Client: The target is the bacterial toxin ParE1/3/4: MILLSPDAVEDVERLRLFLDQHSPVAAQRALASIWRAIERLEEFPDLGMQTEDAELRQIVVRFGASGYIVRYAVLAEARDILITRTAARPARRTSERSQ

The starting design is a 94-residue minibinder: MSEEEILKSGGKVRLSPKEMKRITEISEEPAELAESPNPRVGELVAEISLLLGIFIKEAGENLGEQLEELKEAIEAVKEGDYDRAEEILAKYFQ

A model of the two together, with the target as the first chain:
Amino acid sequence: MILLSPDAVEDVERLRLFLDQHSPVAAQRALASIWRAIERLEEFPDLGMQTEDAELRQIVVRFGASGYIVRYAVLAEARDILITRTAARPARRTSERSQ
Amino acid sequence: MSEEEILKSGGKVRLSPKEMKRITEISEEPAELAESPNPRVGELVAEISLLLGIFIKEAGENLGEQLEELKEAIEAVKEGDYDRAEEILAKYFQ
């Protein structure tokens, strides 16, 4: 089962509104990619990488040169997936800024 | 509002595997339609996307029926029956 926090619901709607202002096609494709990725977490709860918080994992959903972070927890009972936050991530091509 | 509905709305939205699959399907079909140069299609796709977000946020007892209505509206748009798509969606905008 997927659970969405109120913050996660609002984060996704905020993304929809932002993208729709520039490209309705991009907005629809991004939303489709995000929901597909969330659905996949039910089958593959361990797909995401652990964050600095051991209880939280994240995946990056790609659309074009952009990325979108989905942060989630795997709940102990029933292995349900709680989506805690989502956030846009700038496109990155250089590791120089990481160093 | 039943006790179960209150618990269900206790700050989190709960989506069954079946509901999640339908949401994914409904989100994917409009992406292809949104490429249409027809402004009427663009408006209908925008309405469907808006309603999907609202229905998920509410996640009420009618979510399954609401998702089926969105699928029906999408099929009407794909067939070029824009009047039927508007008719299906109209009750949510009046």
């Amino acid at each position: 089962m997927i659970l969405l926090s109120p913050d996660a619901v609002e984060d996704v709607e905020r993304l929809r509104l932002f993208l729709d202002q520039h490209s309705p096609v991009a907005a629809q494709r991004a939303l489709a990619s995000i929901w597909r990725a969330i659905e996949r977490l039910e089958e593959f709860p361990d797909l995401g990488m652990q964050t600095e918080d051991a209880e939280l994992r994240q995946i990056v959903v790609r659309f074009g040169a952009s990325g979108y972070i989905v942060r989630y927890a795997v709940l102990a009972e029933a292995r349900d997936i709680l989506i805690t936050r989502t956030a846009a991530r700038p496109a990155r091509r250089t590791s120089e800024r990481s160093q | 509002m039943s006790e179960e509905e209150i618990l269900k709305s206790g700050g989190k939205v709960r989506l069954s595997p079946k509901e999640m699959k339908r949401i994914t399907e409904i989100s994917e079909e409009p992406a292809e339609l949104a490429e249409s140069p027809n402004p009427r299609v663009g408006e209908l796709v925008a309405e469907i996307s808006l309603l999907l977000g609202i229905f998920i946020k509410e996640a009420g007892e009618n979510l399954g029926e609401q998702l089926e209505e969105l699928k029906e509206a999408i099929e009407a748009v794909k067939e070029g029956d824009y009047d039927r798509a508007e008719e299906i969606l109209a009750k949510y905008f009046q």

Where do they meet?

Consultant: A binder strand pairs with target I2 and L4, while two binder helices lie against the target's helices, around V9 and from V25 to E42. All structures and outcomes here come from computation, not measurement.

Client: The first variant combines V13M and V45Y. Binder V13 pairs with target L4's backbone and touches V9; binder V45 grazes target Q28. Would this improve on our baseline, the starting design?

Consultant: No, a large predicted setback. M13 keeps the pairing but loses target V9, and Y45 rests against target Q28. Either larger side chain might disturb the fit.

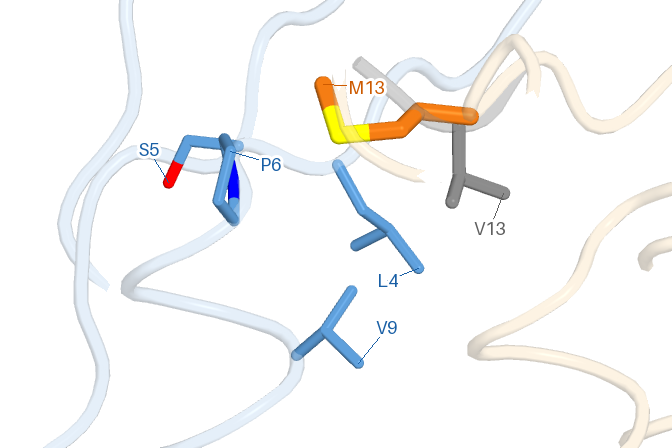
V13M beside target L4, S5, P6 and V9, with the old side chain gray, the new one orange and target residues blue. The close-ups each come from a single predicted structure, whose polar contacts are dashed; the description keeps to bonds found in a majority of the models.

Client: Binder L15 pairs with target I2's backbone and leans on L4. Does L15M tighten or loosen binding?

Consultant: It loosens it, as modelled. Methionine keeps both contacts, so they don't explain the loss; perhaps branched leucine fits better.

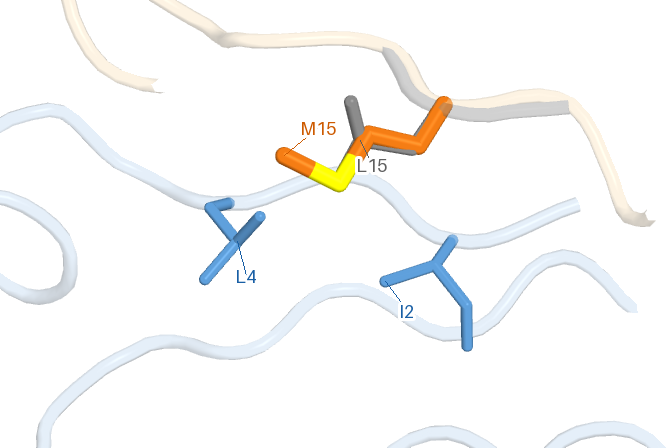
L15M beside target I2 and L4.

Client: Should L15R, at that same strand position, be avoided?

Consultant: Yes, predicted binding drops sharply, and no reliable bound arrangement emerges. A charge is probably unwelcome beside the target's hydrophobic L4.

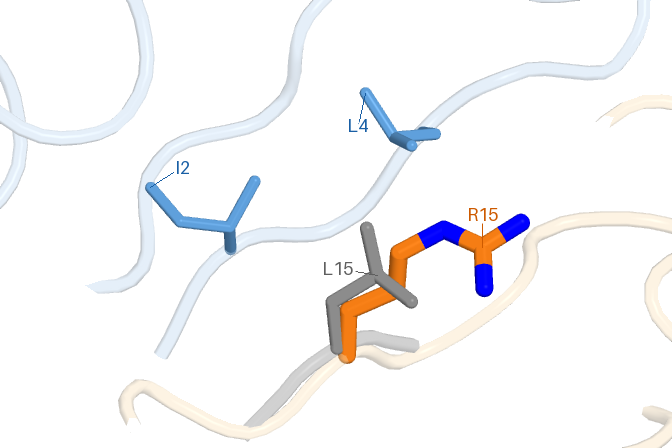
L15R with target I2 and L4.

Client: Binder R14 lies against target M1 and L3. Does R14N gain or lose affinity?

Consultant: Neither; computed affinity is conserved. N14 keeps only target L3, which binder K12 now also touches, so the long arginine seems dispensable. The baseline stays.

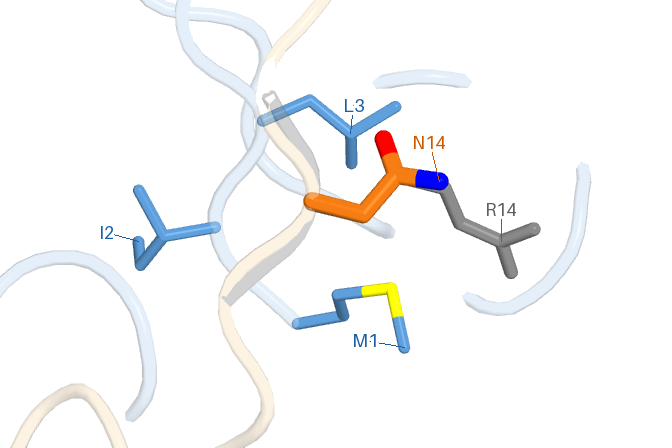
R14N beside target M1, I2 and L3.

Client: Binder T24 hydrogen-bonds to target E39 and W35's backbone and touches R36; binder L50 skims target R16. Do T24V and L50M together make the binder less effective?

Consultant: No, it is predicted to be more effective, and both enter the baseline. V24 nestles against target W35, R36 and E39, M50 meets target R16, and binder E3 gains target L75 and A76. Nonpolar packing may outweigh the lost hydrogen bonds, but neither substitution can be credited alone.

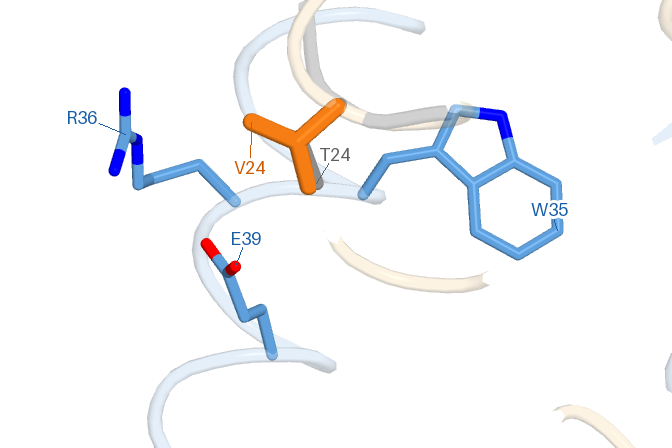
T24V among target W35, R36 and E39.

Client: Binder K12 touches target L3 and L82, and binder E28 forms a salt bridge with target R36. What do K12Y and E28D do together?

Consultant: They leave predicted binding essentially unchanged and aren't kept. Y12 contacts target S5, P6 and L82, while D28 preserves the bridge. Binder E3 and I6 shed contacts, possibly offsetting any gain.

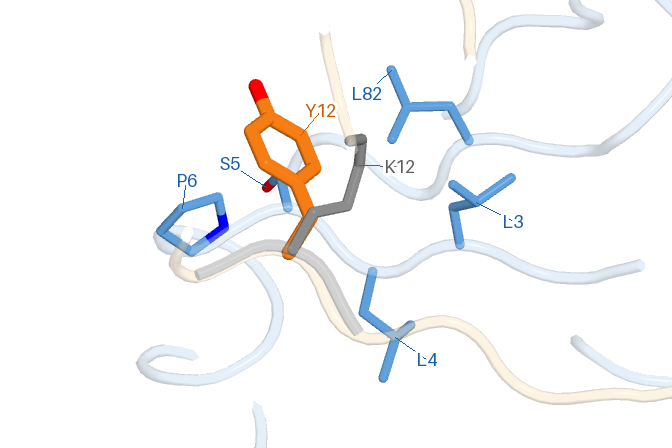
K12Y with target L3, L4, S5, P6 and L82.

Client: Binder E3 touches target L75 and A76 and hydrogen-bonds to the A76 and E77 backbone, near E77's like charge. Would switching to E3R improve our hit?

Consultant: No, it's a lateral change in the predictions, so E3 stays. R3 retains only target L75; relief from repulsion may balance the lost bonds.

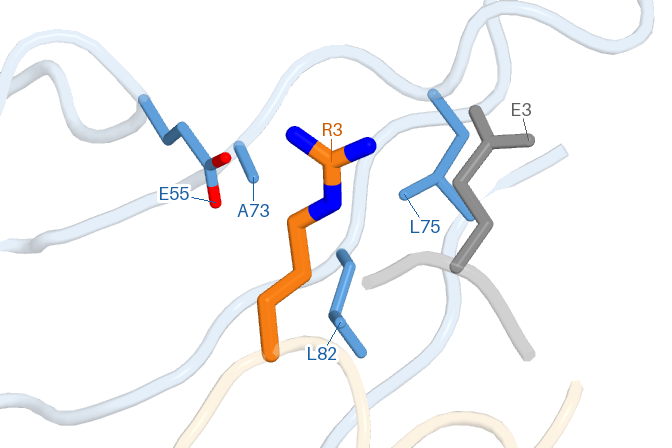
E3R near target E55, A73, L75 and L82, with the old binder overlaid on the new pose.

Client: Binder E28 bridges to target R36, and binder A34 sits against target V25. With E28Y and A34R, is binding tightened or loosened?

Consultant: Greatly loosened, by the look of the prediction. Y28 loses the bridge and only brushes target Q28, while R34 pairs with target D20 and binder V45 leaves target Q28. The changed partners suggest that the binder shifts.

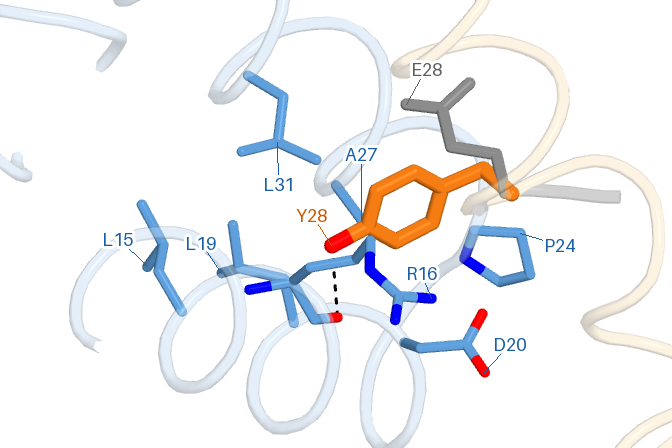
E28Y with target L15, R16, L19, D20, P24, A27 and L31, the old binder overlaid on the new pose.

Client: Binder G53 hardly reaches target E13. Should G53M be avoided?

Consultant: No, it boosts predicted binding and joins the baseline. M53 fits against target V12, E13 and W35, probably filling space that glycine leaves empty. The gain comes despite binder E3 losing contacts with target L75 and A76.

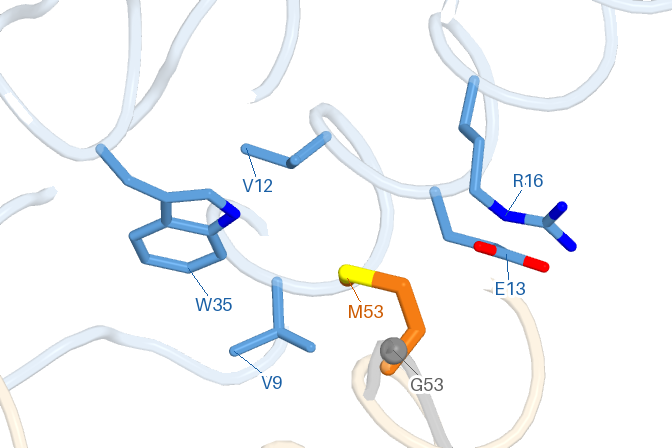
G53M among target V9, V12, E13, R16 and W35.

Client: Binder P30 grazes target Q28. Does the P30L variant gain or lose affinity?

Consultant: It gains predicted affinity and becomes the baseline. L30 still only grazes that residue, so local contacts don't explain it. Replacing proline may steady the helix, and binder L7 now reaches target L75.

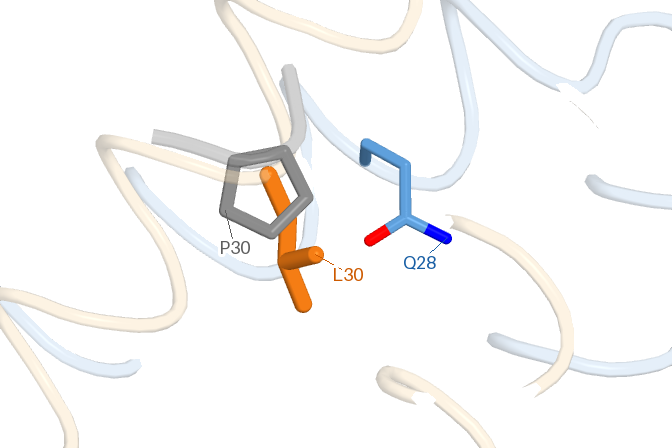
P30L beside target Q28.

Client: Binder A46 has marginal contact with target R16. Does A46V make the binder less effective?

Consultant: No, about equally effective as computed, so A46 remains. Valine skims target R16 and D20, probably too lightly to matter, and binder R14 loses target M1.

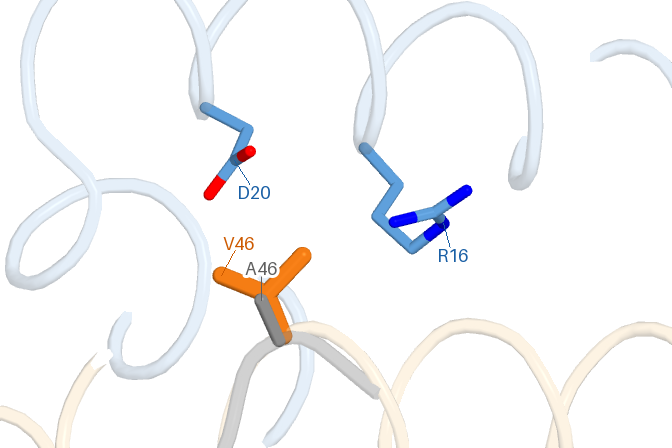
A46V near target R16 and D20.

Client: Binder P17 now scarcely meets target E42. Explain what P17L does.

Consultant: It leaves expected binding unchanged and isn't adopted. Leucine makes the same faint contact, so removing a helical proline doesn't automatically help.

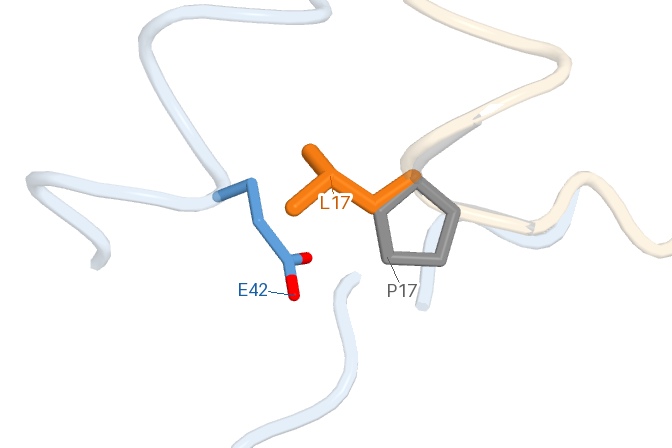
P17L beside target E42.

Client: Binder E35 forms a salt bridge with target R29. Would E35D improve on the baseline?

Consultant: No, the predicted move is sideways, and E35 stays. The shorter acid keeps the bridge, suggesting that either length serves, though binder L7 loses target L75.

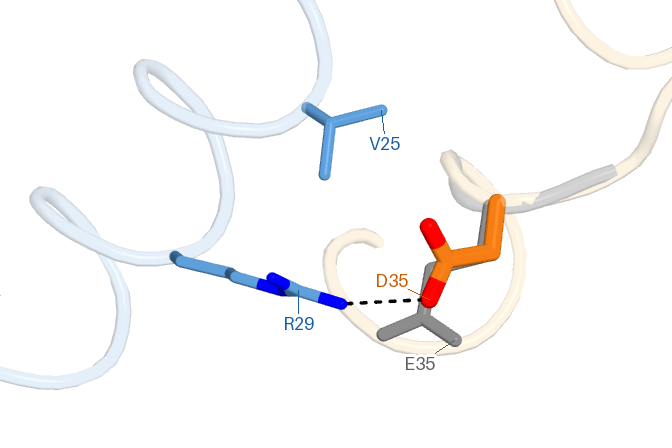
E35D with target V25 and R29.

Client: Binder M50 rests on target R16. Does M50D tighten or loosen binding?

Consultant: Seemingly neither, as modelled, so M50 remains. D50 forms a salt bridge with target R16, which binder S49 and M53 now also engage. The cost of stripping water from the charges may cancel the benefit.

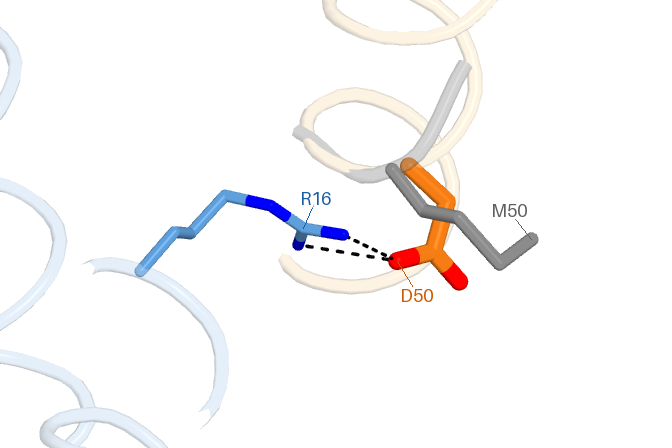
M50D beside target R16.

Client: Binder E3 currently touches target L75, while binder V77 has no steady target contact. Should E3R with V77I be avoided?

Consultant: Not necessarily; the pair is predicted to be neutral, though it isn't kept. R3 brushes target E55 and I77 still has no steady partner, so both positions look peripheral.

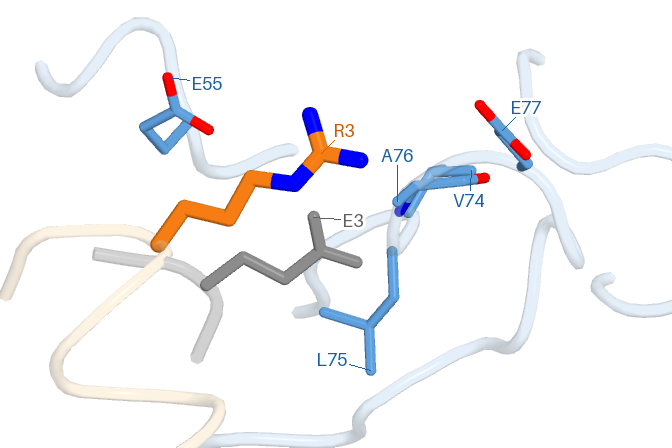
E3R near target E55, V74, L75, A76 and E77.

Client: Does E28Y alone, replacing the binder's bridge to target R36, gain or lose affinity?

Consultant: Neither; predicted affinity holds, and E28 stays. Y28 lies against target A32 and R36, perhaps compensating for the bridge. That points to A34R in the earlier loss, although the baseline has since changed.

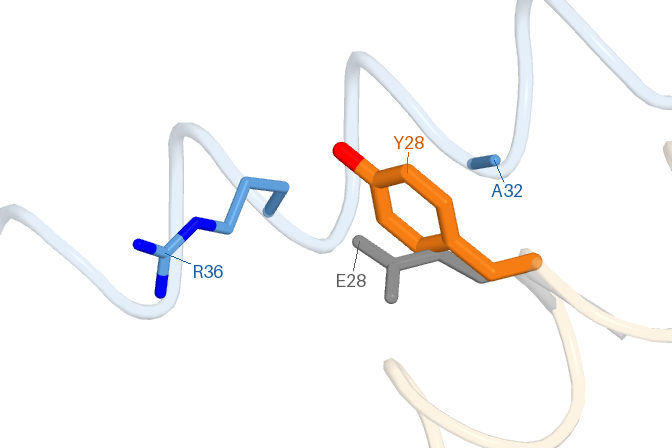
E28Y beside target A32 and R36.

Client: Binder E3 and M50 touch target L75 and R16, respectively. Do E3R and M50A together make the binder less effective?

Consultant: No, it is expected to be about as effective, and the baseline stands. R3 only brushes target E55 and A76, and A50 hardly reaches target R16. Methionine looks dispensable here, hinting that T24V drives the earlier joint gain, though no variant isolates it.

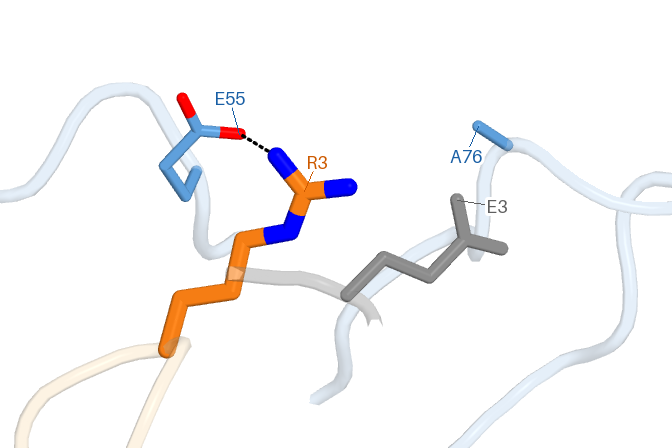
E3R near target E55 and A76, with the old binder overlaid on the new pose.

Client: Which design is best overall?

Consultant: The one carrying T24V, P30L, L50M and G53M, which has a confidently modelled interface and is predicted to bind far better than the start: MSEEEILKSGGKVRLSPKEMKRIVEISEELAELAESPNPRVGELVAEISMLLMIFIKEAGENLGEQLEELKEAIEAVKEGDYDRAEEILAKYFQ

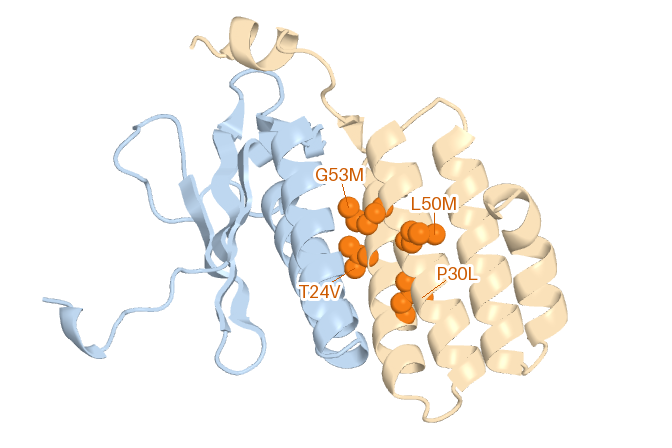
The final complex, with the target pale blue, the binder pale orange and the substituted side chains as orange spheres.

Client: What does this target want from a binder?

Consultant: The predictions favor a strand paired with target I2 and L4, carrying branched hydrophobic side chains at binder 13 and 15. They also favor nonpolar packing around target W35 from binder M20, I23, V24, M53 and I56, and leucine over proline at binder 30.

Around that core, binder E28, E35 and K57 pair with target R36, R29 and E10, respectively, and binder S49 hydrogen-bonds to target Q28. Parts of this rim look tolerant: binder 28 accepts aspartate or tyrosine, 35 either acid, and 3, 14 and 50 quite different side chains, without predicted gain.

The predictions argue against methionine and especially arginine at binder 15, and against the bulkier pairs V13M with V45Y and E28Y with A34R.